Side-chain chemistry of a minibinder against the anaerobic ribonucleoside-triphosphate reductase-activating protein

A site made mostly of loops offers a mixture of nonpolar side chains, charges and exposed backbone. A binder must cover the greasy groups while compensating any polar groups it strips of water. That is the problem posed by our target, the anaerobic ribonucleoside-triphosphate reductase-activating protein from Eubacteriales. All structures and binding outcomes here come from computation, and none has been measured.

Target sequence: MRYHNITKDDMLNGDGLRVVLWVAGCSHHCKGCQNPITWDPEGGVLFDEAAKQEIFEQLDKSYIEGITFSGGDPLYESNVDEITAFAREIKEKYPKKNIWLYTGYLWEDILDLPIISYLDVVVDGKFDLERKDVSLPWKGSPNQRVIDVPKSREVGQVVLHA

Starting binder, a helical protein of 94 residues: RNKKDLLTEEKYLPVAIKALKVRQKGFMEVIKKKAHKDIKVLKKFRKDYKKLVKKELKGIKDDNKGDFTDAMMEIFDKNLENVKNAEEYLLEHR

Here is the predicted structure of the unmutated complex.
């Protein structure tokens, strides 16, 4: 897996102050994507042990609420196995910290993936440039959903995060 | 030692958590009202945020309050730049 950036004090991509991992690789090719360089799974730099330690150093800080996986698509085929293993590792080291994930896939198509058991919030659906709205909390267009993962799994249907 | 390390200290952590939540809520409201390009609104929000931080510190006896305030404002100002450019920053990765 490769990534373009690690943001250490983000407040705009999930609840609280967050680490954001911006992965490389995407197959959605959304119209009006402002960052098509993230489509290339061979872009960015290798996600290695040094990158993991950088993230862990930040997650060790008591004022950091959790981590967000974003960039291209964390669930793209070049990413999904490694991001799943990393999500498990984070939950094992930091059971009280939450994990958010941004994806262009729909919840109904991904809810059986192993990673889902480690996520707290999923923002699903492709960005729709024709309906862009910067004022929407956590999402870019109204077709996207901000999903409470544990509650949705418990009740067997989509439960939206507040 | 990094001034941000003060945010993890037991005496400062409750202040940090409260002020960071107020900041996040405040930035979200500014964007929702489309006031994130209004320099008067942003200057007032920054001023009011700094006052909140100082108010929450009044019960703490420690020489590092100034350094703690500086660390909180550094995080605020870094995120303020992203708020000013919310159309570019938020939609780039959505």
């Amino acid at each position: 897996m490769r990534y373009h950036n690690i943001t250490k004090d983000d407040m705009l991509n999930g609840d609280g102050l967050r680490v954001v991992l911006w992965v490389a690789g995407c197959s959605h090719h959304c119209k009006g994507c402002q960052n098509p360089i993230t489509w290339d799974p061979e872009g960015g730099v290798l996600f290695d042990e040094a990158a993991k330690q950088e993230i862990f150093e930040q997650l060790d800080k008591s004022y950091i609420e959790g981590i967000t996986f974003s960039g291209g698509d964390p669930l793209y085929e070049s990413n999904v196995d490694e991001i799943t293993a990393f999500a498990r590792e984070i939950k094992e080291k930091y059971p009280k910290k939450n994990i958010w994930l941004y994806t262009g896939y729909l919840w109904e198509d991904i809810l059986d993936l192993p990673i889902i058991s480690y996520l707290d919030v999923v923002v699903d659906g492709k960005f729709d440039l024709e309906r862009k709205d910067v004022s929407l909390p956590w999402k870019g267009s109204p077709n996207q959903r901000v999903i409470d993962v544990p509650k949705s799994r418990e009740v067997g249907q989509v439960v939206l995060h507040a | 030692r990094n001034k941000k390390d003060l945010l993890t200290e037991e005496k400062y952590l409750p202040v940090a958590i409260k002020a960071l939540k107020v900041r996040q809520k405040g930035f979200m409201e500014v964007i929702k009202k489309k006031a994130h390009k209004d320099i008067k609104v942003l200057k007032k929000f920054r001023k009011d945020y700094k006052k909140l931080v100082k108010k929450e510190l009044k019960g703490i006896k420690d020489d590092n309050k100034g350094d703690f305030t500086d660390a909180m404002m550094e995080i605020f100002d870094k995120n303020l730049e992203n708020v000013k450019n919310a159309e570019e920053y938020l939609l780039e990765h959505r």

Each design is made from, and compared with, the best design so far, called the template. Changes are always in the binder.

1. L20→S, in helix 2, sends computed binding sharply down. The leucine only grazes target L17 and Y63, and the serine design cannot be placed reliably on the target. Nonpolar bulk at this position probably matters more than those light contacts suggest.

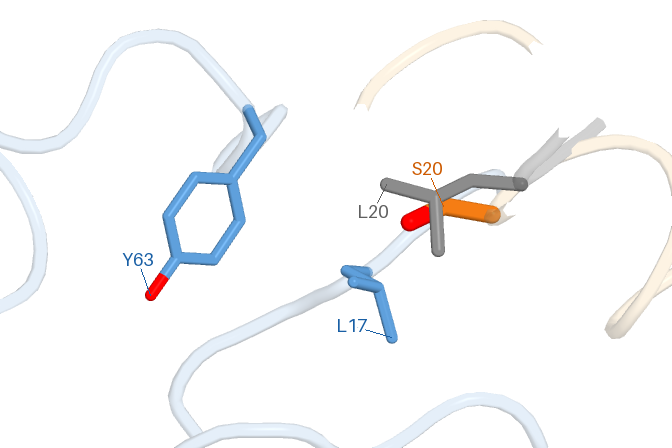
L20→S beside target L17 and Y63, with the old side chain in gray, the new one in orange and target residues in blue. Each close-up shows one of several predicted models, with close polar atoms joined by dashes; some don't hold up in repeat predictions, and the text doesn't count them.

2. V83→W, in helix 4, is expected to hurt badly. Valine rests against target L12, whereas tryptophan yields no dependable bound structure. A likely reason is that an indole ring overfills a space suited to a small side chain.

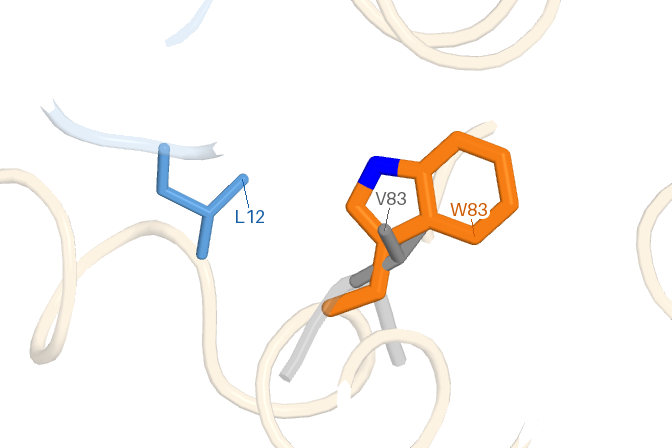
V83→W beside target L12.

3. Y89→S, also in helix 4, is expected to reduce affinity greatly. Tyrosine both hydrogen-bonds to target D10 and covers target L12. The new binding geometry is uncertain, but serine has no ring, and its hydroxyl presumably falls short of the aspartate.

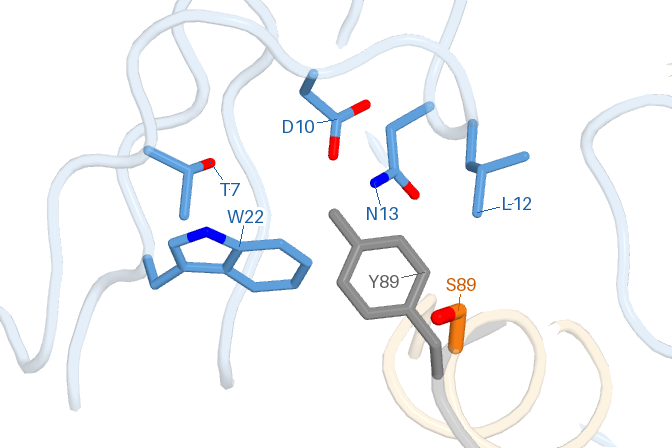
Y89→S with target D10, L12 and W22.

4. With L90→V, the next position along, computed binding goes down. Leucine lies against target V134, and the valine design has no trustworthy placement. Valine's shorter reach and poorer fit to helices could both contribute. The starting binder is still the template.

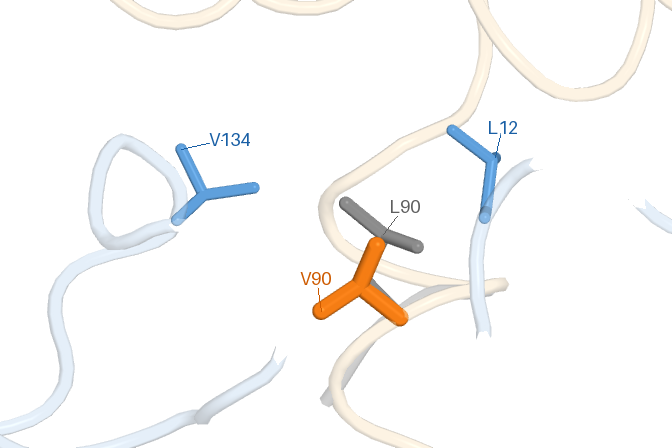
L90→V near target L12 and V134.

5. L20→I is expected to enhance affinity greatly. Where leucine merely brushes target L17 and Y63, isoleucine settles against target G16 and L17, and binder F27 gains contact with target L12. Since the side chains are isomers, shape is the likely explanation: branching nearer the backbone seems to fit this loop better. This design becomes the template.

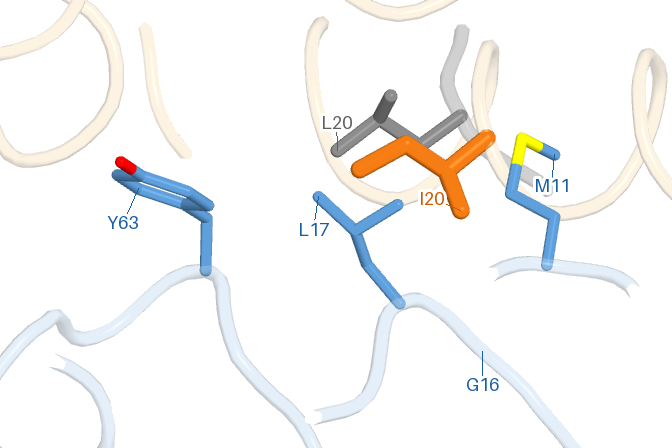
L20→I among target M11, G16, L17 and Y63.

6. The design with I17→V and I31→Y, both in helix 2, is expected to be a much weaker binder. In the template, these isoleucines touch target Y63 and V134 respectively; their replacements' contacts cannot be assigned. Valine may leave a gap or tyrosine may crowd the loop, but the effects are not separable.

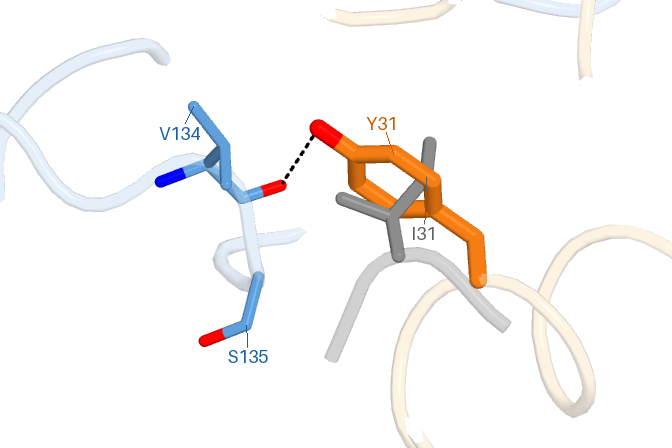
I31→Y beside target V134 and S135.

7. Together, K32→Q in helix 2 and E87→Y in helix 4 are expected to hurt severely. The lysine leans on target S135 and the glutamate on target V134, and no convincing complex emerges once they are replaced. Neither makes a salt bridge to the target, so the contacts do not explain so large a loss.

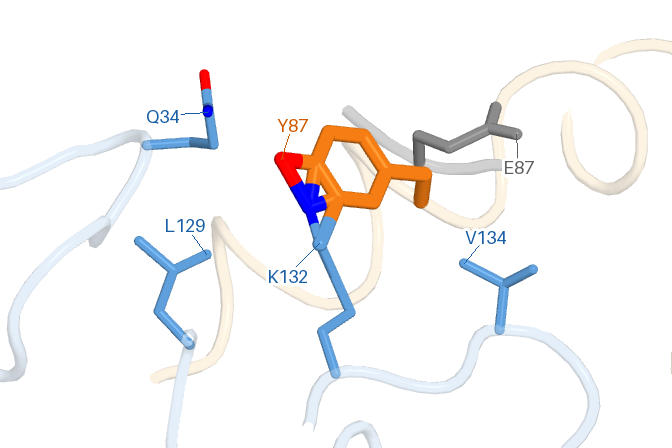
E87→Y with target Q34, K132 and V134.

8. Computed binding goes far down with Q24→I in helix 2 and I75→V in helix 4. Glutamine hydrogen-bonds to the backbone of target M11, G14 and G16, while binder I75 contacts target D9 and L17. The new arrangement is unresolved. Isoleucine's side chain cannot make those hydrogen bonds, a plausible cost, though the shorter valine may share the blame.

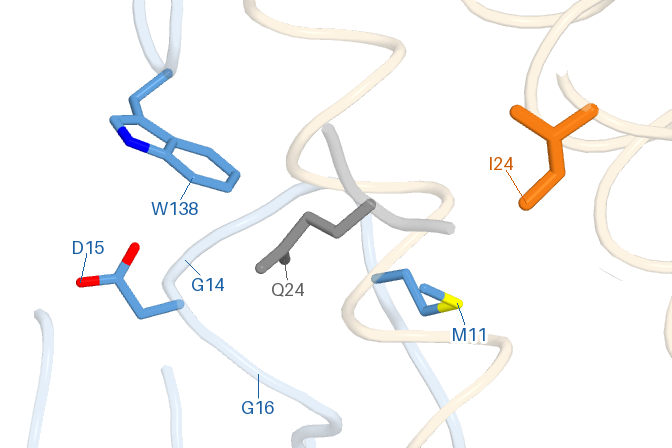
Q24→I, laid onto the template's pose, with target M11, G14, G16 and W138.

9. E88→W, in helix 4, is expected to reduce affinity steeply. Glutamate hardly reaches target Q34, whereas tryptophan presses against target L12 and W138. Meanwhile the binder's terminal R94 loses its hydrogen bonds to target N13 and the target L12 backbone, along with its contact with target Y102. The indole apparently displaces interactions worth more than its own.

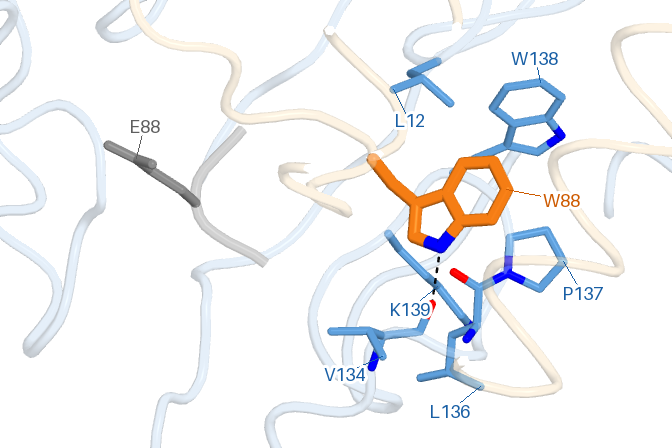
E88→W near target L12 and W138, with the old binder laid onto the new pose.

10. I20→E is expected to give a far weaker binder. Isoleucine covers target G16 and L17, and with glutamate no reliable binding mode is found. Burying a carboxylate here is probably costly, which agrees with the nonpolar preference suggested by serine.

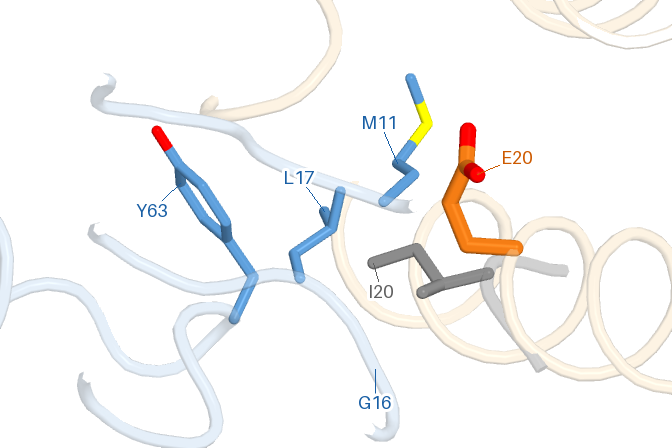
I20→E among target M11, G16, L17 and Y63.

11. Pairing N79→M in helix 4 with R94→K is expected to hurt greatly. Asparagine hydrogen-bonds to the backbone of target D9 and M11. Arginine bonds to target N13 and the backbone of target L12 and W138, and lies against target Y102. The altered complex is too uncertain to read. Methionine lacks the amide, and lysine lacks arginine's flat array of hydrogen-bond donors, so either or both could be responsible.

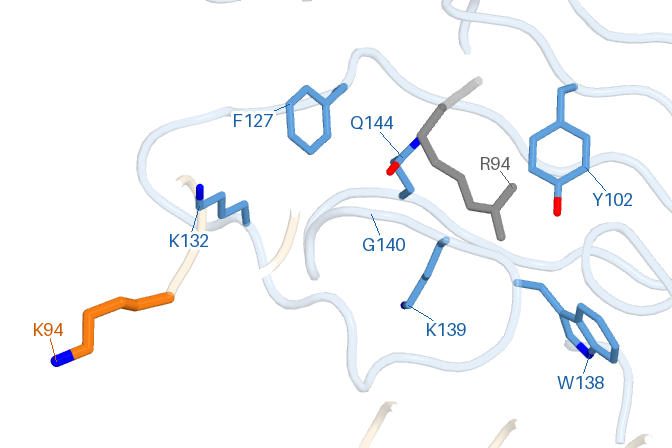
R94→K, laid onto the template's pose, with target Y102, W138 and Q144.

12. With I17→L and I31→L, computed binding goes up. Binder L17 keeps the contact with target Y63, while binder L31 trades packing against target V134 for a light touch on target V134 and S135. These contacts do not explain the gain. Leucine's greater helix propensity may steady helix 2, but neither change can be credited alone. Both pass into the template.

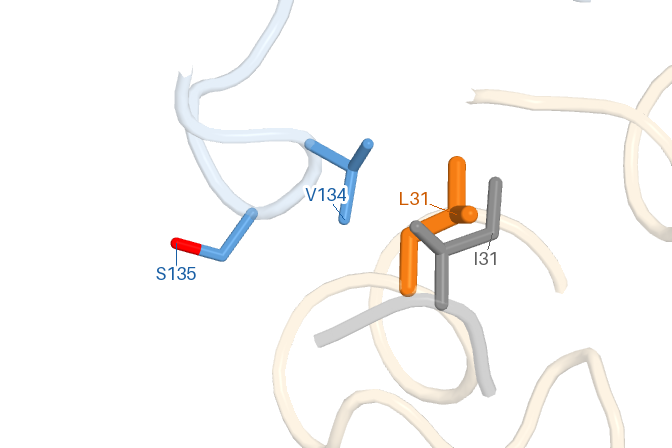
I31→L beside target V134 and S135.

13. R23→A, in helix 2, is expected to help. Both arginine and alanine meet target M11, so a methyl group appears sufficient. Dropping a flexible, charged side chain beside a nonpolar one may lower the cost of forming the interface. The template now carries this change too.

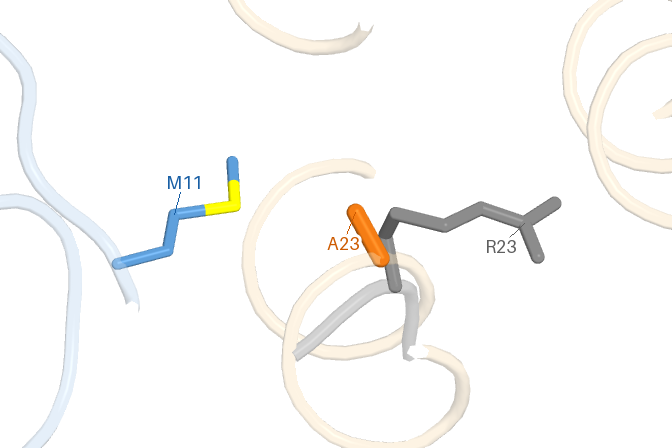
R23→A beside target M11.

14. A23→R with Q24→H is expected to reduce affinity drastically. Arginine touches target M11 and L17, while histidine keeps contact with target W138 but makes none of glutamine's backbone hydrogen bonds. Binder I20 also loses target M11, although binder A86 gains target V134. Restoring arginine only undoes the previous, more moderate gain, so histidine probably adds a penalty of its own.

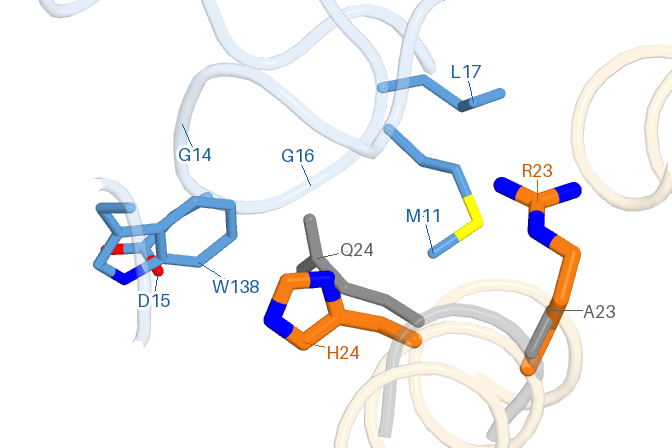
Q24→H and A23→R with target M11, G14, G16, L17 and W138.

15. L13→A in helix 2 and H36→M in a loop leave computed binding about level. Leucine's packing against target S62 and Y63 dwindles to a faint contact with the serine, while methionine engages target V134 more fully than histidine does. Binder L31 and E87 leave target V134, and the glutamate forms a salt bridge with target K132. Gains and losses may cancel, and the template stays.

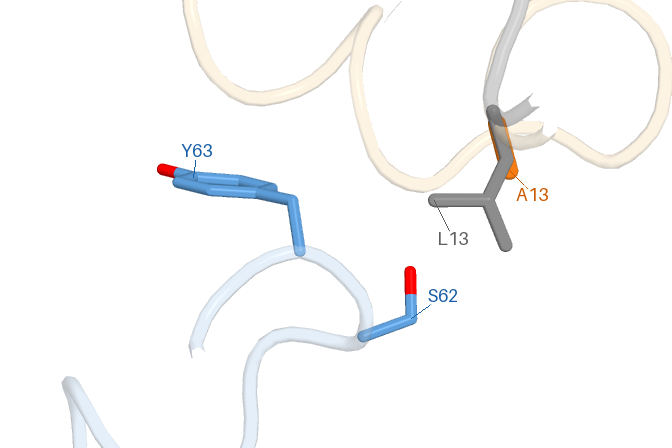
L13→A beside target S62 and Y63.

16. T8→E in helix 1 and H93→F in helix 4 are expected to leave affinity essentially unchanged. Glutamate keeps the contacts with target K61 and Y63 and adds a hydrogen bond to the target S62 backbone. Phenylalanine retains the packing against target W22 and the main-chain bond to target S70, and also reaches target N35 and G71. Extra contacts thus need not improve predicted binding, and neither change is kept.

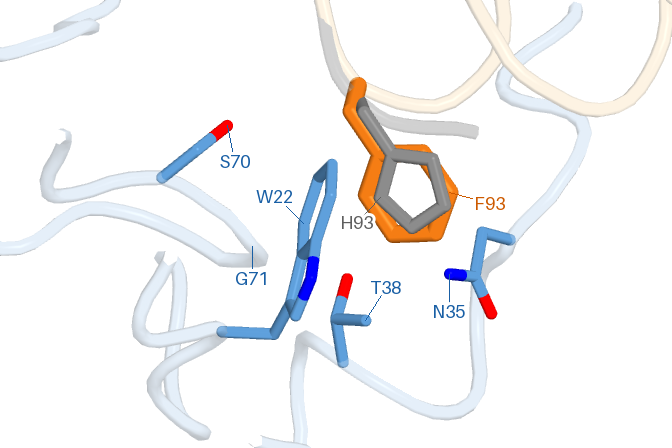
H93→F with target W22, N35, S70 and G71.

The best overall is design 13, which carries I17→L, L20→I, R23→A and I31→L and is expected to be a far stronger binder than the start.

Final sequence: RNKKDLLTEEKYLPVALKAIKVAQKGFMEVLKKKAHKDIKVLKKFRKDYKKLVKKELKGIKDDNKGDFTDAMMEIFDKNLENVKNAEEYLLEHR

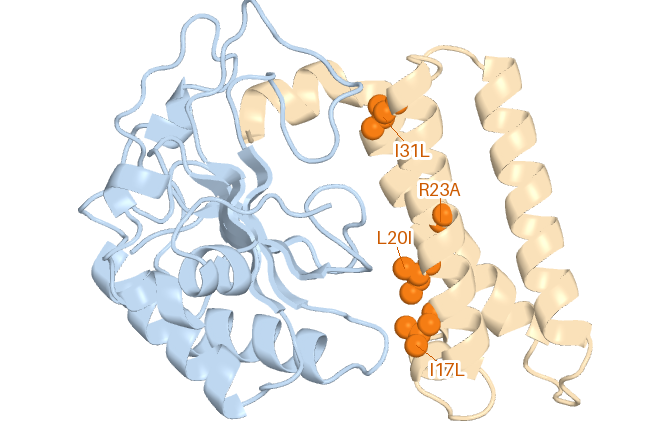
The final complex, with the target in pale blue, the binder in pale orange and side chains that differ from the start as orange spheres.

For this target, the predictions favor closely fitted nonpolar side chains around target M11, L12, G16 and L17. On the binder, that means isoleucine at 20, alanine at 23, a compact valine at 83, and tyrosine at 89, which also supplies a hydrogen bond. Leucines at 17 and 31 are favored as a pair, and leucine is preferred to valine at 90.

They also favor keeping binder Q24, N79 and R94, whose polar groups satisfy the target's loop backbone, although that evidence comes from paired changes and indirect effects. They argue against serine or glutamate at 20, serine at 89, and tryptophan at 83 or 88, especially where added bulk comes at the cost of existing hydrogen bonds.